# Nanobody recognition of a PilZ domain-containing protein

The starting design is a nanobody that sits against the strands and adjoining loops of a PilZ domain-containing protein from Pseudomonadota. Every structure described here, and every verdict on whether binding rises, falls or holds, is computed rather than measured.

Target sequence: MSTPYPNLKPVLVELRLDEVDSRGGAVAEMIASTARPMALSISPELMWYGFVLNDRGITRITPGTRAHCTISFINHDGAKEVFPCGRVAAFGDGSSTKGLIRIIRFD

Starting nanobody, numbered sequentially rather than by an antibody scheme: EVQLVESGGGLVQAGGSLRLSCAASGFTDGEYVDGWYRQAPGKQRVVVASIEDDDYTHYPDSVKGRFTISRDNAKNTVYLQMNSLKPEDTAVYYCAKFVIGPDKATLHWGQGTQVTVSS

Modelled complex:
Amino acid sequence: MSTPYPNLKPVLVELRLDEVDSRGGAVAEMIASTARPMALSISPELMWYGFVLNDRGITRITPGTRAHCTISFINHDGAKEVFPCGRVAAFGDGSSTKGLIRIIRFD
Amino acid sequence: EVQLVESGGGLVQAGGSLRLSCAASGFTDGEYVDGWYRQAPGKQRVVVASIEDDDYTHYPDSVKGRFTISRDNAKNTVYLQMNSLKPEDTAVYYCAKFVIGPDKATLHWGQGTQVTVSS
């Protein structure tokens, strides 16, 4: 099976999708075809980096679960410079955070 | 004012053990990830253990099975138990707390504690 976005470079991550976002709202299921999350870089400045769920098998993630999956950043090279492997980053929609990602490997 | 204070570093022979402590103060509820990082001379600071607010832990392969992170919420303290130490583990060790609030996330660091493993 191909990935949903075959022209984007893969990044292996550990992703935790929370049940409640940082503003107290219920978190929706993350669906590969529609979700447009953003990972938050803290250094050198606060900056959001857009990504998509881009996994061969996992096309949705349920709130309150953890997945080992493949994502793709829209700006792959920029993300690679600011998200070190092993460090956790928050992600969300640019106004609230919905979970955590940990970069395992940029491919 | 938030504060992280490490202790427990020192000199130890290869094969030995050390336990690092990180006392946290001034943080409010909702803190999500505690971690231990290390920095060897001339190298970048890298994570060696993390523990999330739900007690999920992670270790890189270089220390997995030898290092254990734990947390005592009653004491607001995070620990790193380091066993079977090797000279390659020599570094300054830092605790860190990644705090997620409603509008921002921040990463806080302690001052660092030296661990030296002699052969």
């Amino acid at each position: 099976m191909s990935t949903p976005y075959p022209n984007l470079k893969p990044v292996l991550v550990e992703l935790r999708l929370d049940e409640v976002d940082s503003r107290g709202g219920a978190v929706a299921e993350m669906i590969a075809s529609t979700a447009r999350p953003m990972a938050l870089s803290i250094s050198p400045e606060l900056m959001w980096y857009g990504f998509v769920l881009n996994d061969r098998g996992i096309t949705r993630i349920t709130p309150g679960t953890r997945a080992h999956c493949t994502i793709s950043f829209i700006n792959h090279d920029g993300a690679k410079e600011v998200f070190p492997c092993g460090r956790v980053a928050a992600f969300g929609d640019g106004s609230s955070t919905k979970g955590l990602i940990r970069i395992i490997r940029f491919d | 004012e938030v504060q992280l204070v490490e202790s427990g570093g020192g000199l130890v022979q290869a094969g030995g053990s050390l336990r690092l402590s990180c006392a946290a103060s001034g943080f409010t509820d909702g803190e999500y990830v505690d971690g231990w990082y290390r920095q060897a001379p001339g190298k970048q600071r890298v994570v060696v253990a993390s523990i999330e607010d739900d007690d999920y832990t992670h270790y890189p392969d270089s220390v997995k099975g030898r290092f254990t992170i734990s947390r005592d919420n009653a004491k607001n303290t995070v620990y790193l138990q380091m066993n079977s130490l090797k000279p390659e583990d020599t570094a300054v060790y830092y605790c860190a707390k990644f705090v997620i609030g409603p509008d921002k996330a921040t990463l806080h660091w302690g001052q660092g504690t030296q661990v030296t493993v002699s052969s």

The binder's CDR2 faces a cluster of target arginines. Its Glu52 forms salt bridges with Arg16, Arg66 and Arg102, Asp53 with Arg16, and Asp54 with Arg16 and Arg66. Binder Tyr56 hydrogen-bonds to target Glu14, while binder Ser50 and His58 meet target Arg102. In CDR3, Phe98 rests on a nonpolar target patch of Ile42, Val88, Ala89 and Ala90, and Asp103 pairs with target Arg23.

1. Ser50Glu/Lys104Leu scores above the starting design. In CDR2, Ser50 offers target Arg102 only a hydrogen bond, whereas Glu50 forms a salt bridge with it, lies against target Arg87 and Val88, and hydrogen-bonds to the Val88 backbone. In CDR3, Lys104 has no consistent partner, but Leu104 reaches target Leu46. Binder Tyr37 and His58 also gain contacts with target Arg87 and Gly86, respectively. Better charge matching and added nonpolar contact may both contribute, and the pair is carried forward as the current lead.

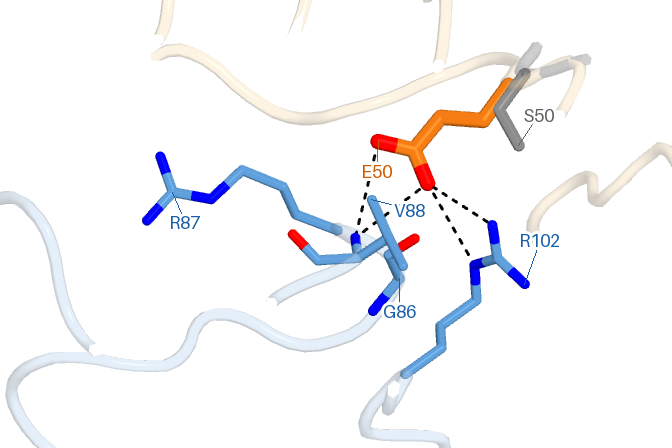
Ser50Glu, with the old side chain in gray, the new one in orange, and target Gly86, Arg87, Val88 and Arg102 in blue. Here and below, any dashes link polar atoms that lie close in one sampled model; only those that persist from model to model count as bonds in the text.

2. Phe98Leu is predicted to be tolerated, scoring about level with the current lead. The smaller leucine only grazes target Ile42, Val88 and Ala90, where the ring makes fuller contact. Elsewhere, binder Val33 gains target Leu100 and binder His58 loses target Gly86. An aromatic ring seems dispensable here, but the lead keeps Phe98.

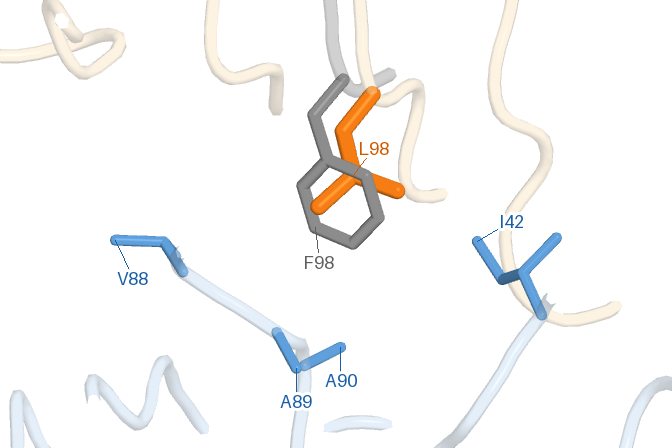
Phe98Leu beside target Ile42, Val88, Ala89 and Ala90.

3. With Asp54Gly, predicted affinity decreases sharply. The mutation removes the carboxylate that links CDR2 to target Arg16 and Arg66, and the variant cannot be placed reliably on the target. Lost charge pairing is a likely cause, although glycine may also loosen the loop.

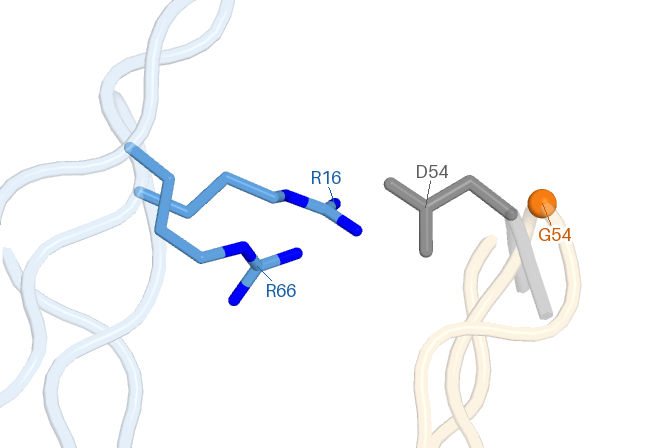
Asp54Gly overlaid on the lead's pose, with target Arg16 and Arg66.

4. Glu50Ser/Leu104Arg is far inferior to the current lead by the score. It gives up the glutamate that engages target Arg87, Val88 and Arg102, along with the leucine that touches target Leu46, and no dependable binding geometry emerges. Removing an acid while adding a base probably suits this arginine-rich surface poorly, but the two effects cannot be separated.

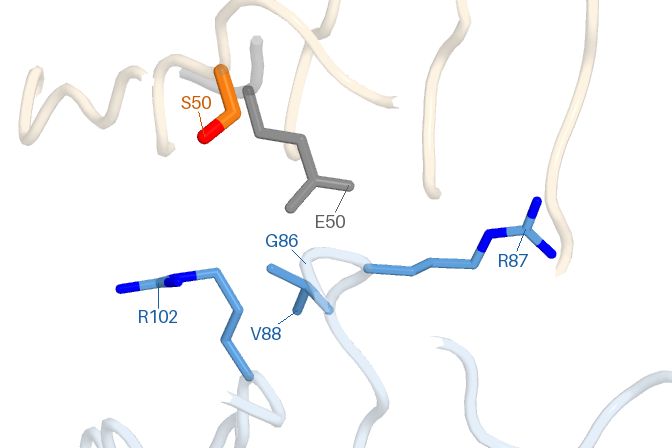
Glu50Ser with target Gly86, Arg87, Val88 and Arg102.

5. Glu52Arg is expected to hurt binding severely. In the lead, Glu52 pairs with target Arg16, Arg66 and Arg102 and leans on target Leu100, though it also lies near the like charge of target Glu14. The variant's placement is uncertain, but repulsion from the arginines would plausibly outweigh any attraction to Glu14.

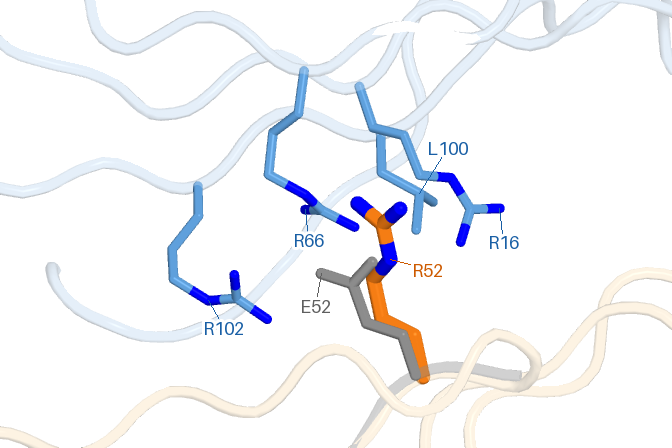
Glu52Arg overlaid on the lead's pose, with target Arg16, Arg66, Leu100 and Arg102.

6. Glu52Tyr scores far below the current lead. Tyrosine could in principle stack against an arginine or cover target Leu100, yet the model finds no convincing arrangement. Since a neutral residue also fares badly, the trouble seems to go beyond repulsion, to the missing salt bridges or the ring's bulk.

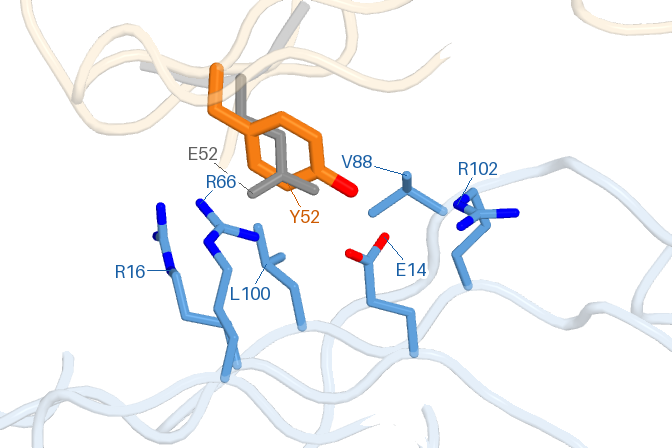
Glu52Tyr among target Glu14, Arg16, Arg66, Val88, Leu100 and Arg102.

7. Tyr56Arg is predicted to be highly damaging. This CDR2 tyrosine lies against target Glu14 and Arg66 and hydrogen-bonds to the former. Arginine might pair with Glu14, but it would also bring positive charge beside Arg66 and forfeit the ring. With no trustworthy structure for the variant, this remains an inference.

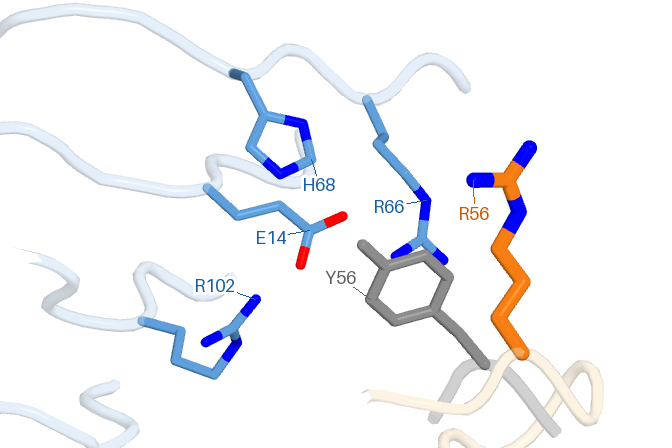
Tyr56Arg near target Glu14, Arg66, His68 and Arg102.

8. For Tyr56Gln, predicted affinity decreases steeply. Glutamine is neutral and can hydrogen-bond, yet the complex is left poorly defined. Taken with the arginine result, this suggests that the tyrosine's broad ring against target Glu14 and Arg66 supplies something a flexible polar side chain cannot.

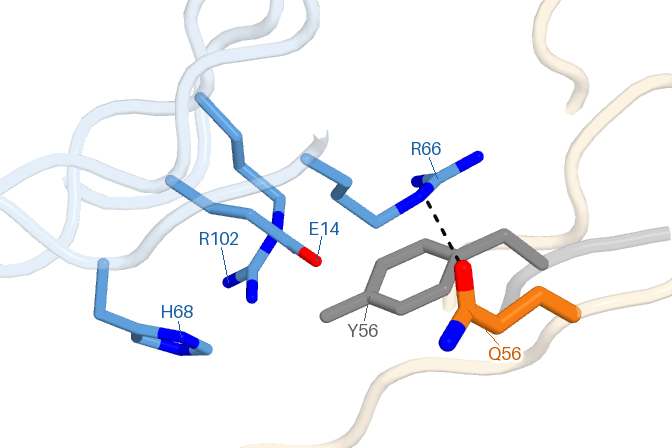
Tyr56Gln near target Glu14, Arg66, His68 and Arg102.

9. Glu52Ser is much inferior by the score. Serine is small and uncharged, so it cannot replace the salt bridges to the target arginines, and the binder has no well-determined position. Basic, aromatic and small polar replacements all fare badly at position 52, which points to the lost carboxylate as their common fault.

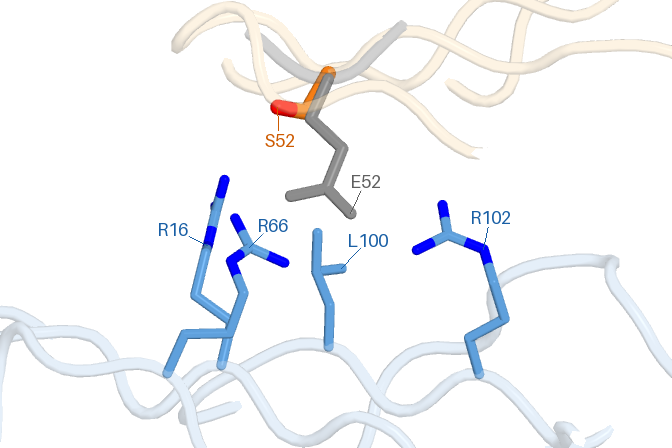
Glu52Ser overlaid on the lead's pose, with target Arg16, Arg66, Leu100 and Arg102.

10. Leu107Glu is expected to help binding. Leucine at this CDR3 position touches target Ile42, and glutamate keeps that contact while adding a salt bridge to target Arg87. Its methylene groups apparently do the leucine's job as its charged tip finds a new partner. Although binder Glu31 in CDR1 loses a salt bridge to target Arg16, this design becomes the current lead.

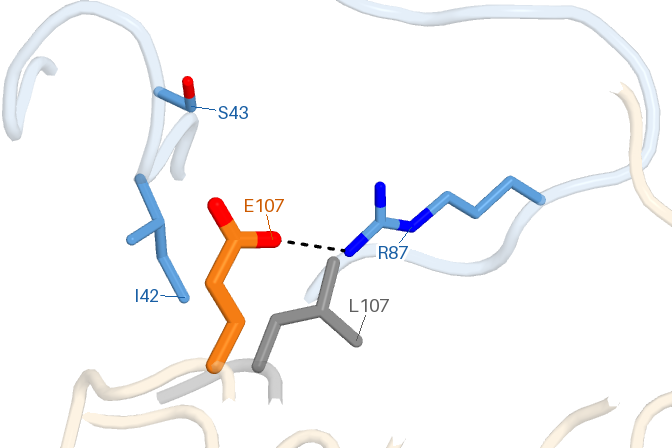
Leu107Glu with target Ile42, Ser43 and Arg87.

11. Glu50Ser/Asp103Ile scores far below the new lead. Ser50 keeps just a hydrogen bond to target Arg102, giving up the salt bridge and the contacts with target Arg87 and Val88. Binder His58 also loses target Gly86, and binder Phe98 loses target Ile42 and Val88. Position 103 has no lasting target contact in either design, so suspicion falls on position 50, though the paired mutations leave this unproven.

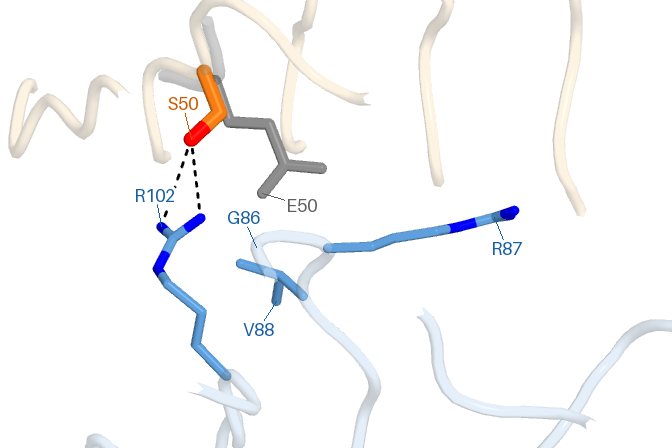
Glu50Ser beside target Gly86, Arg87, Val88 and Arg102.

12. Thr106Pro is predicted to be very damaging. Both residues only brush target Ile42, so their own contacts do not explain the result. Proline restricts the backbone and removes an amide hydrogen, which may reshape CDR3. That would fit binder Phe98 parting from target Ile42; binder His58 also loses its contact with target Gly86.

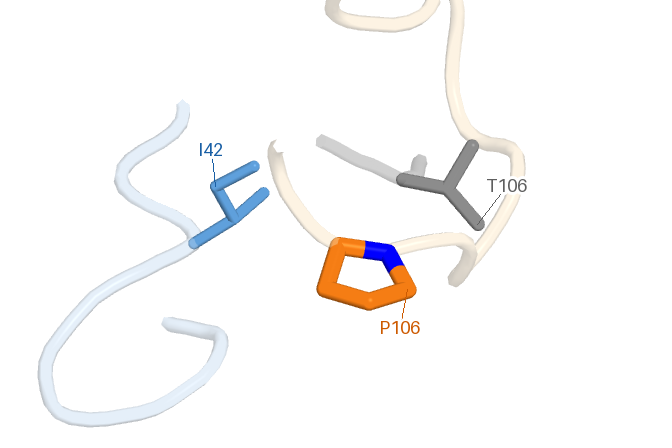
Thr106Pro next to target Ile42.

13. When Phe98Leu is made in the lead that carries Glu107, predicted affinity increases. Phenylalanine sits against target Ile42, Val88 and Ala89, whereas leucine makes only glancing contact with these and Ala90. The contacts do not account for the gain. Because the same mutation is neutral in design 2, its value appears to depend on binder residue 107, which also touches Ile42. This design becomes the current lead.

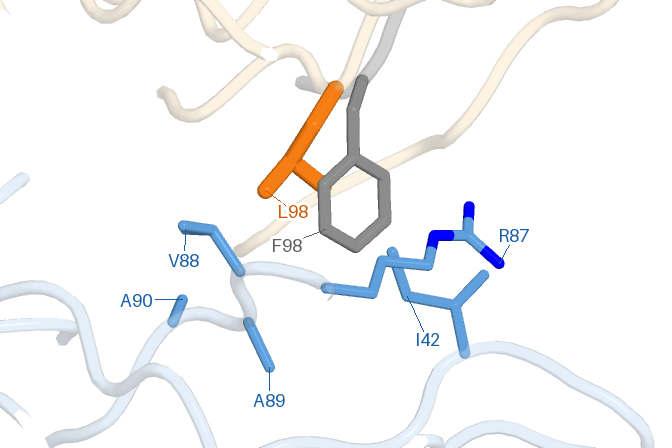
Phe98Leu with target Ile42, Arg87, Val88, Ala89 and Ala90.

14. Asp54Thr/Tyr56Gly is expected to hurt binding greatly. CDR2 loses both the aspartate that pairs with target Arg16 and Arg66 and the ring that covers target Glu14 and Arg66, and no reliable complex is predicted. Each position is sensitive when mutated alone, so either loss or both could be responsible.

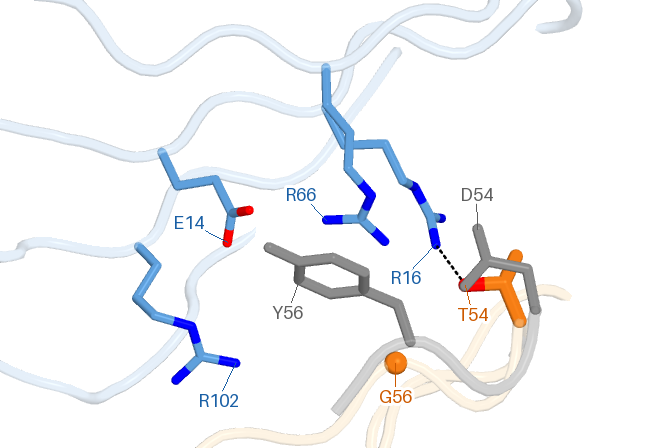
Asp54Thr/Tyr56Gly with target Glu14, Arg16, Arg66 and Arg102.

15. Leu98Lys is far inferior to the current lead by the score. Light contact with the target's nonpolar patch gives way to a positive charge near target Arg87. Binder Glu50 no longer rests against target Val88, and the backbone of binder Pro102 loses a hydrogen bond to target Arg23. Repulsion and the cost of placing a charge on a nonpolar surface probably explain why this position accepts phenylalanine or leucine but not lysine.

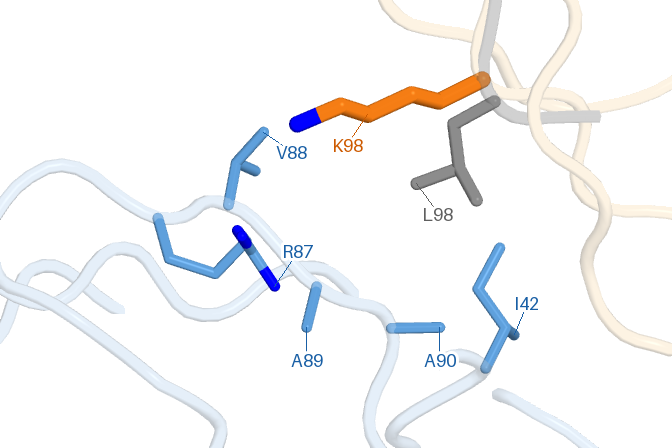
Leu98Lys with target Ile42, Arg87, Val88, Ala89 and Ala90.

16. Glu50Trp/Tyr56Asn brings a large decrease in predicted affinity. In the lead, Glu50 fits against target Arg87 and Val88 and hydrogen-bonds to the Val88 backbone, while Tyr56 engages target Glu14 and Arg66. Tryptophan may crowd the first site and asparagine may fall short of the second, but the variant's orientation is too uncertain to tell.

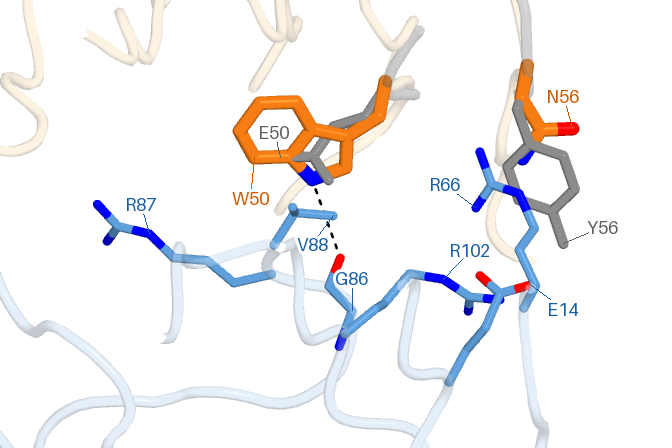
Glu50Trp/Tyr56Asn with target Glu14, Arg66, Gly86, Arg87, Val88 and Arg102.

The best of the series is design 13, which carries Ser50Glu/Phe98Leu/Lys104Leu/Leu107Glu. It scores far above the starting design, and its interface is predicted with confidence.

Final sequence: EVQLVESGGGLVQAGGSLRLSCAASGFTDGEYVDGWYRQAPGKQRVVVAEIEDDDYTHYPDSVKGRFTISRDNAKNTVYLQMNSLKPEDTAVYYCAKLVIGPDLATEHWGQGTQVTVSS

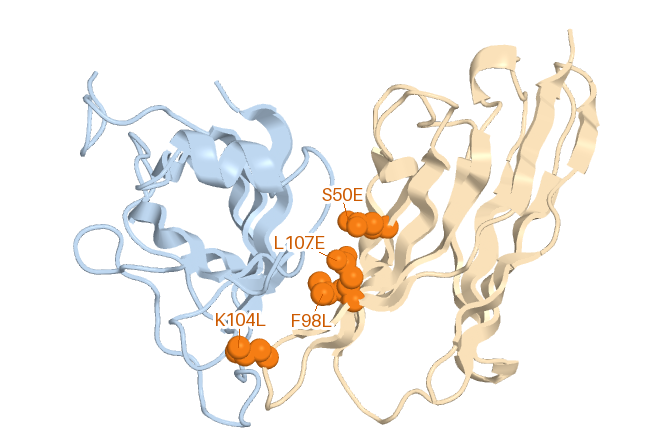
The final complex, with the target in pale blue, the binder in pale orange, and side chains that differ from the start as orange spheres.

For this target, the predictions favor an acidic binding face centered on CDR2. Binder Glu52 and Asp54, joined by Asp53 and Glu31, supply carboxylates to the site formed by target Arg16 and Arg66, and binder Tyr56 supplies a ring and a hydrogen bond at target Glu14. Glutamate is also favored at binder position 107, where it pairs with target Arg87. It appears to suit position 50 too, although that position is only ever mutated alongside another. In the final model, Glu50 holds the target Val88 backbone without its earlier salt bridge to Arg102.

Alongside these charges, the predictions favor nonpolar CDR3 side chains: leucine at 98 once Glu107 is present and, less certainly, leucine at 104, which ends up against target Trp48. They disfavor positive charge near the target's arginines, removal of the CDR2 acids or the Tyr56 ring, and proline at binder position 106.